Redesigning a minibinder against the HAPLN4 Link domain

The target was the Link domain of human hyaluronan and proteoglycan link protein 4.

Target sequence: GRVFFLKPLRPVPFSGAARACAARGAAVAKVGQLFAAWKLQLLDRCTAGWLADGSARYPIVNPRARCGGRRPGVRSLGFPDATRRLFGVYCYR

Starting minibinder, 88 residues: GERREREFMREFARFFRREARLYLREFGETEPLPRALRRFLENFFGDDDRLSRLFSRFHSRAALRRIFNEAFGDDEELFREFIRFLRR

Here is the predicted structure of the unmutated complex.
């Protein structure tokens, strides 16, 4: 399987994440799947997206200005308000 | 090769421990610990039994206990549930 970032026309609340991924034949990515994609496939995106656990995260291989800026890693915004915060989605297919 | 895979598993284990602690800090007071463990594992590994199987194979039982205990405490029954999950 592969993790990919889905940027819908409008960012979604958490309740929309599963539907967005399902429309592409995918599930919302799990935290471990994103970590593996970051480390093994060098997935690097400067954009936070929902994961299945309700966290919002982005993977950084090459730190750069305005992209978490410090060290490589799977960066986390914690568990944002599921109804008020809007993001894209990391999907797994 | 094998060296790269082992280094991945060490990094993954460090990530697992950190994520487990953060999960419990966020949600650990809202449900019984066995349910919190199961929910965390489902959200972390999902249905990808390849990743959980590799994790279980590259670490001795003693190492898995140390990894588990750091986040979930010294609870033998709960540790056995963790092992059962990794090997499902």
């Amino acid at each position: 399987g592969r993790v990919f970032f889905l940027k819908p026309l409008r960012p979604v609340p958490f309740s929309g994440a599963a539907r967005a991924c399902a429309a592409r034949g995918a599930a919302v990515a799990k935290v471990g799947q994103l970590f593996a994609a970051w480390k093994l496939q060098l997935l690097d995106r400067c954009t936070a997206g929902w994961l299945a656990d309700g966290s919002a995260r982005y993977p950084i291989v090459n730190p750069r200005a305005r992209c978490g800026g410090r060290r490589p890693g799977v960066r986390s915004l914690g568990f944002p308000d599921a109804t008020r915060r809007l993001f894209g989605v990391y999907c797994y297919r | 090769g094998e060296r790269r895979e082992r280094e991945f598993m060490r990094e993954f284990a460090r990530f697992f421990r950190r994520e487990a602690r953060l999960y419990l800090r966020e949600f650990g007071e809202t449900e019984p610990l066995p349910r919190a463990l199961r929910r965390f594992l489902e959200n972390f590994f999902g249905d990808d039994d390849r990743l959980s199987r590799l994790f279980s194979r590259f670490h001795s039982r003693a190492a898995l206990r140390r990894i588990f205990n750091e986040a979930f405490g010294d609870d033998e029954e709960l540790f056995r549930e963790f092992i059962r999950f990794l090997r499902r």

All the structures and binding effects described here were predicted by computation, and none was measured.

The first candidate made three substitutions in the binder: E to S at position 11, F to M at position 27 and G to D at position 46. It scored about level with the starting design, which remained the reference, the design on which candidates were built and against which they were compared. The binder's E11, in helix 1, had lain against the target's K39 and formed a salt bridge with it, whereas the short serine hardly reached it. M27 only grazed the target's F79, where the original ring had packed. In a loop, D46 gained contact with the target's Q33, so gains may have offset losses.

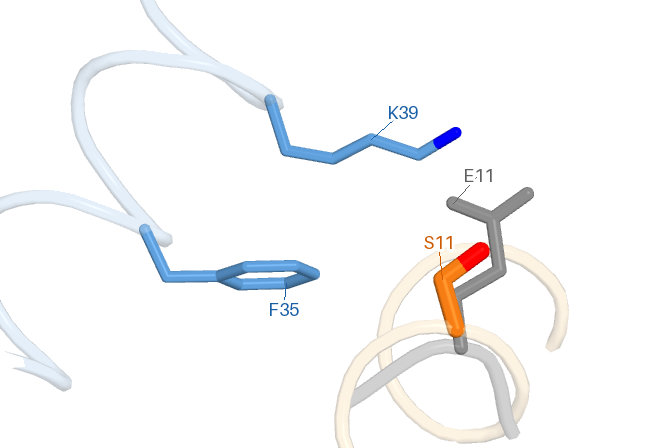
E to S at position 11, with the old side chain in gray, the new one in orange and the target's F35 and K39 in blue. These views use one predicted model apiece and draw its polar contacts as dashes; the text counts only contacts that most of the models share.

The next candidate paired E to Q at position 11 with N to Q at position 43, and predicted affinity fell. Q11 still touched the target's K39, but a hydrogen bond replaced the salt bridge. In helix 2, the binder's N43 had rested on the target's D53 while its backbone bonded to that of the target's V31. The longer glutamine kept the packing and lost the bond. Either change could have been responsible.

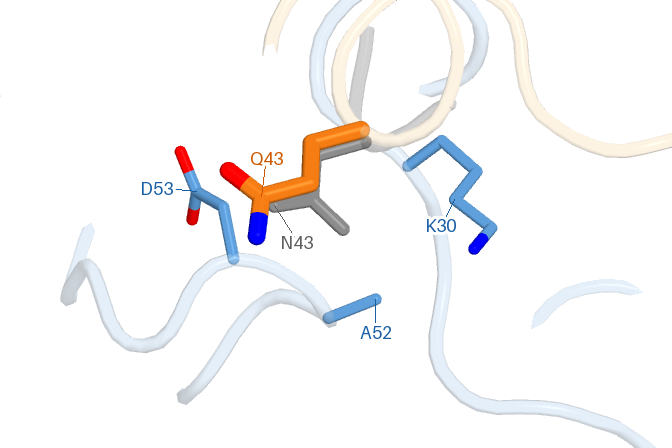
N to Q at position 43, beside the target's K30, A52 and D53.

Combining E to I at position 19, E to R at position 26 and D to F at position 48 left computed binding about unchanged. Isoleucine preserved E19's contact with the target's V31 but could not make its salt bridge to the target's R57. R26 leaned on the target's F79 as the glutamate had, and F48 found no lasting partner. The salt bridge seemed dispensable, at least in this combination.

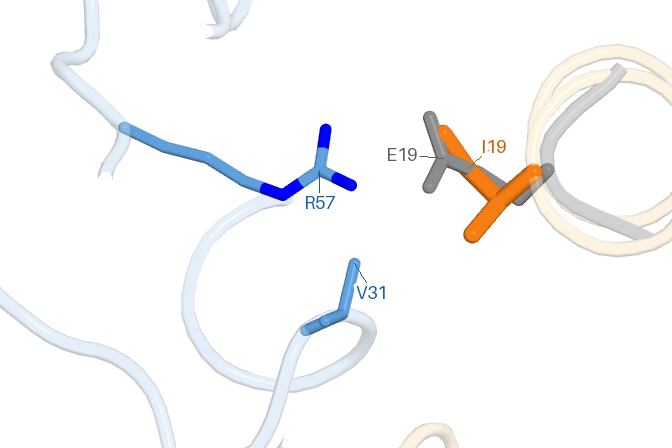
E to I at position 19, with the target's V31 and R57.

With E to Y at position 11 and E to V at position 26, the candidate scored far below the reference. The glutamates had contacted the target's K39 and F79, respectively, but the new complex could not be modelled reliably enough to read its contacts. Putting a bulky, uncharged ring beside the lysine may have hurt, as may valine's poor fit to helices.

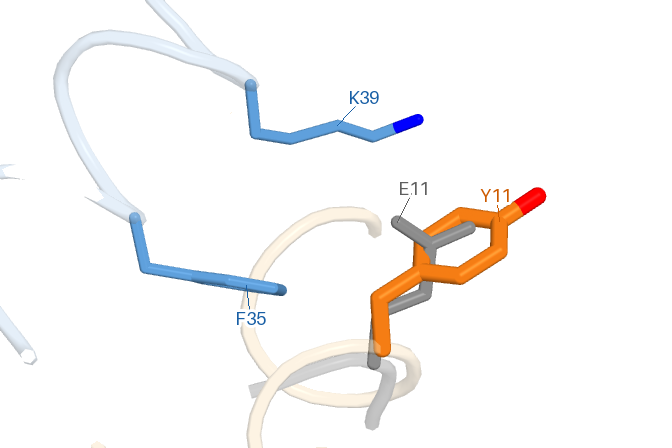
E to Y at position 11, near the target's F35 and K39.

On its own, N to A at position 43 was computed to be unfavorable. Alanine retained both the backbone bond to the target's V31 and the contact with its D53. The losses appeared elsewhere: the binder's F12 and F44 came off the target's G32, and its E19 came off the target's V31. That suggested a small shift in how the binder sat.

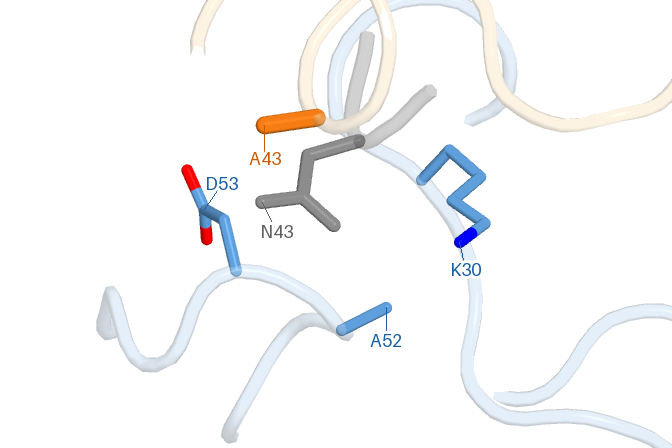
N to A at position 43, with the target's K30, A52 and D53.

G to S at position 28 was predicted to be harmless. Neither residue at this loop position held a contact with the target. Elsewhere, a salt bridge appeared between the binder's D47 and the target's K30, while some packing on the target's V31 and G32 disappeared.

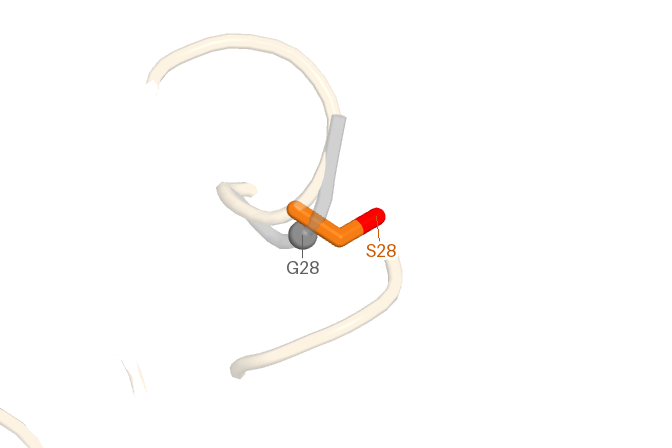
G to S at position 28, with no target residue near enough to draw.

Predicted affinity also held steady with E to A at position 26. Alanine gave up the contact with the target's F79, and the backbone bond from the binder's N43 was lost, while the binder's E11 picked up the target's F35 and W38. A long side chain at position 26 appeared to be optional.

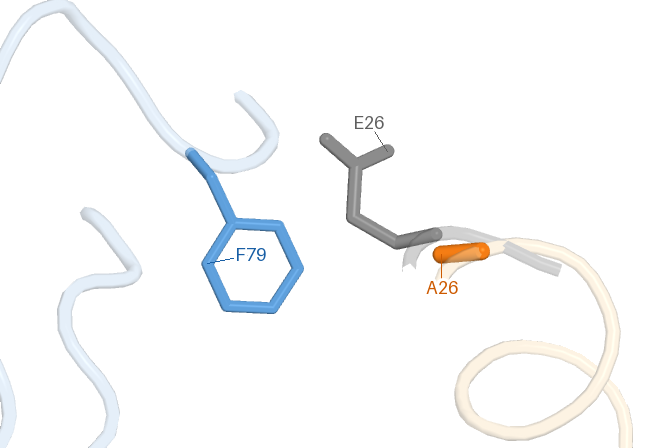
E to A at position 26, next to the target's F79.

E to V at position 19 came together with F to Q at position 44, and computed binding went down sharply. No dependable placement of the binder emerged. In the reference, its F44 had covered the target's V31 and G32 and made a backbone hydrogen bond with the latter. Glycine leaves a flat surface that an aromatic ring can lie on, and polar glutamine was plausibly a poor replacement. Valine also removed the charge facing the target's R57, so the blame could not be divided.

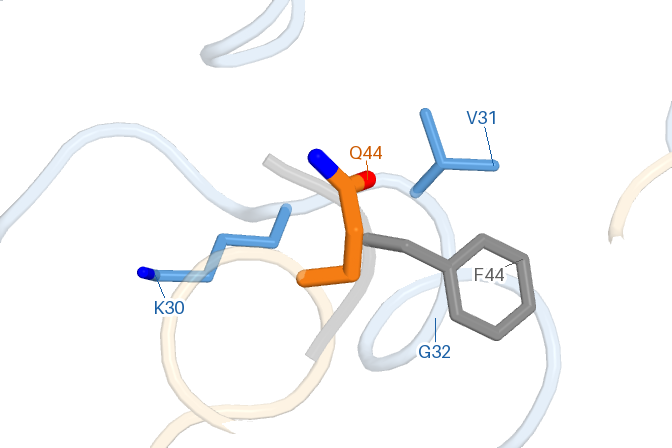
F to Q at position 44, with the target's K30, V31 and G32.

The following candidate carried F to W at position 15, E to L at position 26 and F to I at position 27. It scored far below the reference and gave no trustworthy model of the complex. The binder's F15 had nestled against the target's V31 and F35, a hydrophobic spot where tryptophan may have been too large. Both binder residues touching the target's F79 had changed too, which left that explanation tentative.

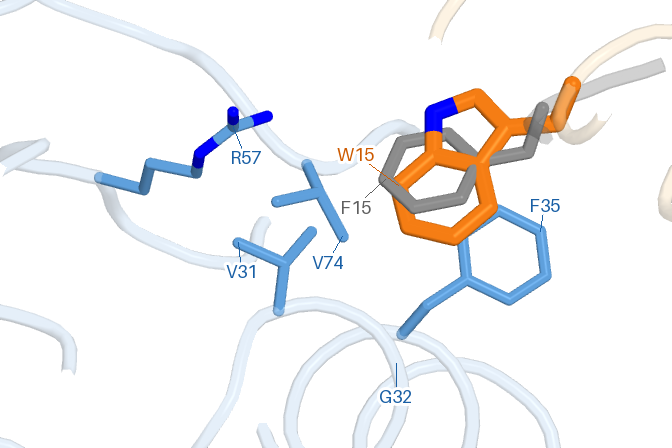
F to W at position 15, among the target's V31, G32, F35, R57 and V74.

F to K at position 27 made little difference to predicted affinity. Lysine still lay against the target's F79, presumably using the hydrocarbon part of its side chain, although the backbone bond from the binder's N43 dropped out. This contact did not seem to require a ring.

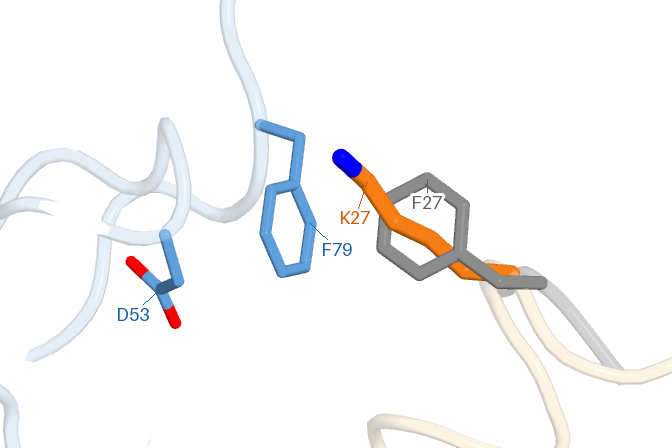
F to K at position 27, with the target's D53 and F79.

A candidate with E to A at position 26, F to L at position 55 and S to L at position 56 scored below the reference. This time A26 kept contact with the target's F79, and positions 55 and 56, in helix 3, had no stable target contact before or after. Only the contact between the binder's F12 and the target's G32 was lost, which explained little. Since A26 alone had been neutral, the helix 3 substitutions may have disturbed the binder's own packing.

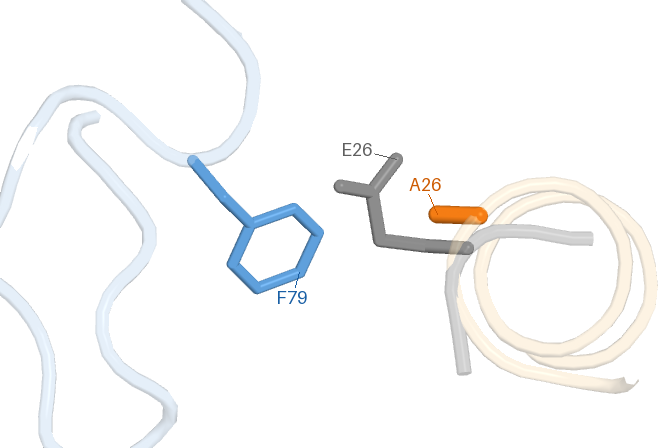
E to A at position 26, shown with the target's F79.

Next came F to V at position 8, E to I at position 11 and D to S at position 48. Predicted affinity fell steeply, and the binder's placement was too uncertain to interpret. Its F8 had spanned F35, A36, K39 and L40 on a target helix, a reach that valine could hardly match. Isoleucine also removed the charge that paired with the target's K39. These seemed likelier causes than the loss of the binder's D48, which had only brushed the target.

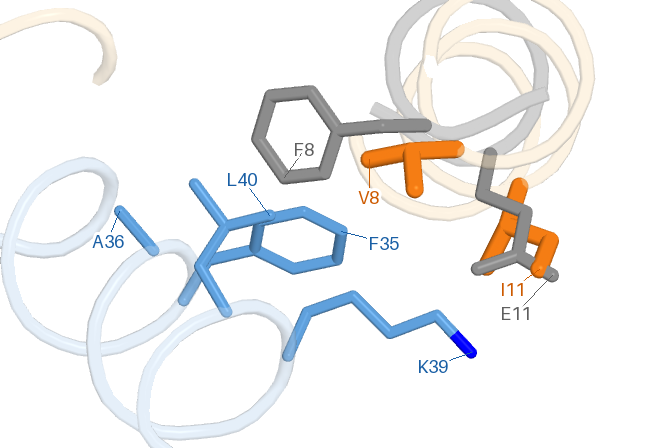
F to V at position 8 and E to I at position 11, with the target's F35, A36, K39 and L40.

Together, R to E at position 14, F to Q at position 27 and N to A at position 43 were predicted to be harmful. Position 14 stayed out of the interface. Q27 still touched the target's F79, but the binder's E26 no longer did, and A43 kept contact with the target's D53 while losing the backbone bond to its V31. The decline resembled that seen with A43 alone.

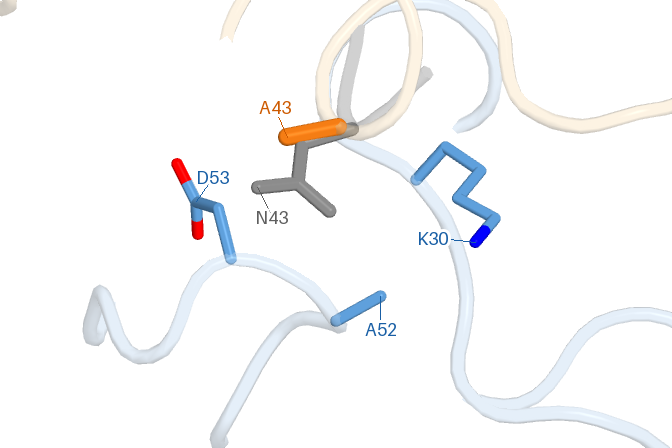
N to A at position 43, near the target's K30, A52 and D53.

F to W at position 27 scored on a par with the reference, which was still the starting design. The larger ring rested on the target's F79 just as phenylalanine had. With both lysine and tryptophan tolerated, position 27 looked undemanding.

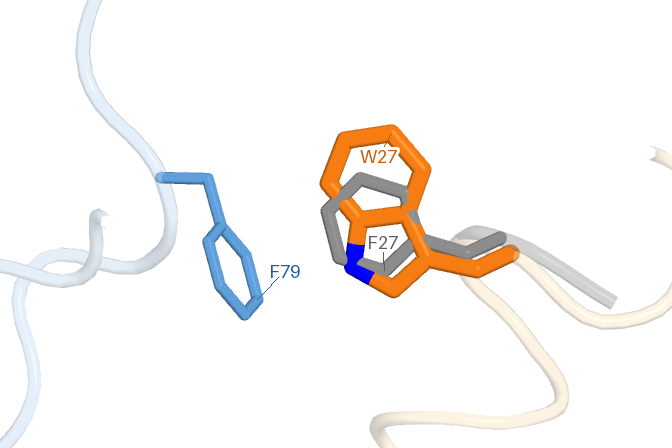
F to W at position 27, beside the target's F79.

With F to L at position 12 and S to K at position 52, computed binding went up by a large margin, and this candidate became the reference. The binder's F12 had contacted the target's G32 and F35, whereas leucine touched only F35. Position 52, in helix 3, made no lasting target contact in either form. Meanwhile the binder's L51 gained packing on the target's A36, and its E42 gained a backbone hydrogen bond to the target's K30. The smaller leucine may have let the neighboring helices settle more comfortably, though this candidate could not separate the two substitutions.

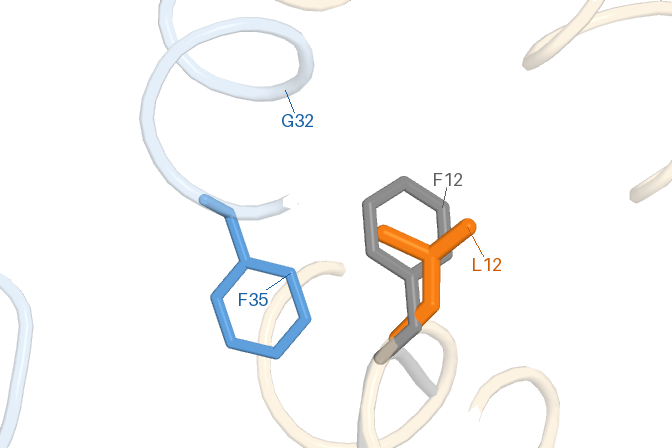
F to L at position 12, with the target's G32 and F35.

A to E at position 63 scored slightly above the new reference and was carried forward. This helix 4 position had no steady contact with the target as either residue, so the contacts did not explain the small gain.

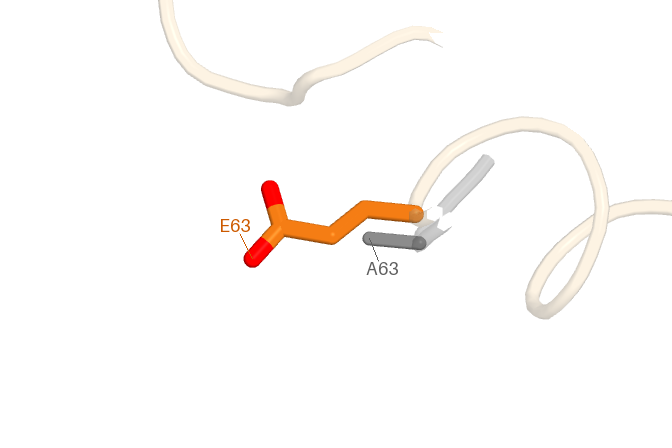
A to E at position 63, where no target residue lies close enough to show.

F to V at position 8 with F to I at position 44 was computed to be strongly unfavorable. V8 still reached the target's K39 and L40 but lost its F35 and A36. I44 merely skimmed the target's V31 and G32, and the backbone bond to G32 was gone, as was the salt bridge from the binder's E11. Both replacements were hydrophobic, which suggested that size and shape mattered at one or both sites.

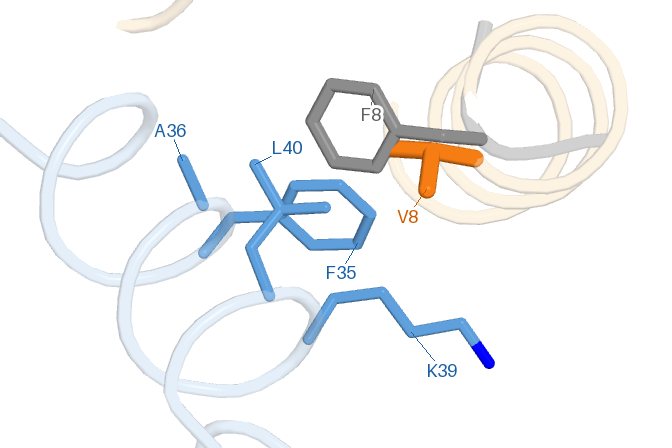
F to V at position 8, facing the target's F35, A36, K39 and L40.

Another candidate combined L to F at position 12 with R to E at position 53, and predicted affinity fell a long way. The restored phenylalanine again touched the target's G32 as well as F35, while the binder's L51 left the target's G32 and A36 for Q33. Position 53 remained off the interface. Because the binder's K52 was still present, the result supported leucine as the source of the earlier gain, perhaps through making room for L51. The charge reversal at position 53 could also have contributed to the fall.

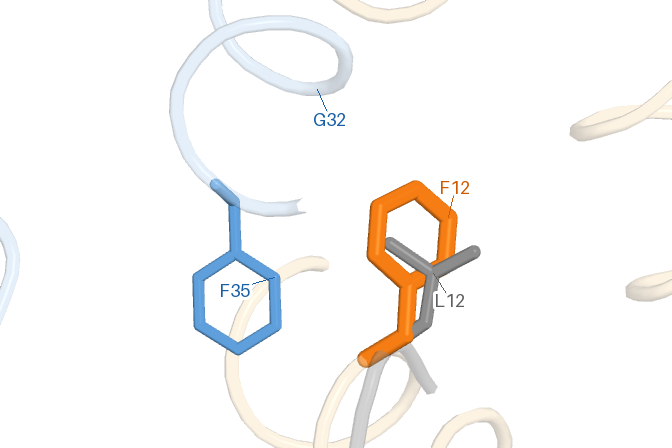
L to F at position 12, with the target's G32 and F35.

E to S at position 19, L to R at position 33 and N to A at position 43 were jointly predicted to be helpful, and all three were kept. S19 made a hydrogen bond to the target's R57 in place of the salt bridge and no longer touched its V31. A43 retained the backbone bond to the target's V31 and packed on its A52 as well as D53, while position 33 stayed clear of the target. The binder's F15 gained the target's V74, and its Y23 gained the target's D53 and F79, although its L51 lost the target's A36. Two smaller side chains may have allowed a closer approach. A43 alone had scored below the starting design, so any benefit from it apparently depended on the other substitutions.

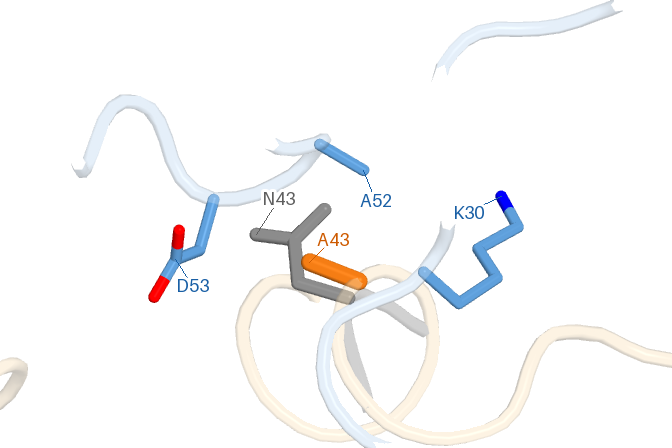
N to A at position 43, alongside the target's K30, A52 and D53.

That candidate was the best overall, scoring far above the starting design with a confidently predicted interface. It carried L12, S19, R33, A43, K52 and E63.

Final sequence: GERREREFMRELARFFRRSARLYLREFGETEPRPRALRRFLEAFFGDDDRLKRLFSRFHSRAELRRIFNEAFGDDEELFREFIRFLRR

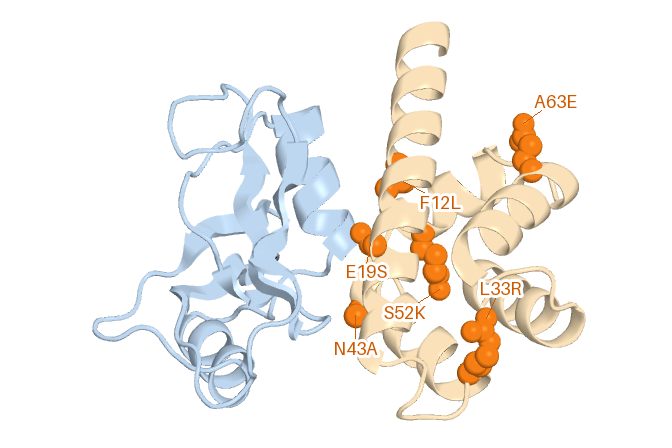
The final complex, with the target in pale blue, the binder in pale orange and the side chains that differ from the start as orange spheres.

Against this target, the predictions favored a hydrophobic binder face covering the helix from the target's V31 to L40. Phenylalanines at binder positions 8, 15 and 44 carried it: F8 on the target's F35, K39 and L40, F15 on its V31, F35 and V74, and F44 on its V31 and G32. Among those rings, binder position 12 appeared better served by leucine than by another phenylalanine. Backbone hydrogen bonds from binder positions 42 to 44 fastened helix 2 to the target's K30, V31 and G32.

Around that center, the predictions favored keeping glutamate at binder position 11 opposite the target's K39. They also favored a small polar serine at 19 by the target's R57 and alanine at 43 by its A52 and D53, though only as part of a combination, in which the binder's Y23 also reached the target's D53 and F79. Binder positions 26 and 27 accepted quite different side chains. The changes to avoid were those found in the lowest-scoring candidates, none of them tested alone: shrinking F8, enlarging F15, trading F44 for a polar or branched residue, putting a bulky uncharged residue at 11, and returning a ring to 12.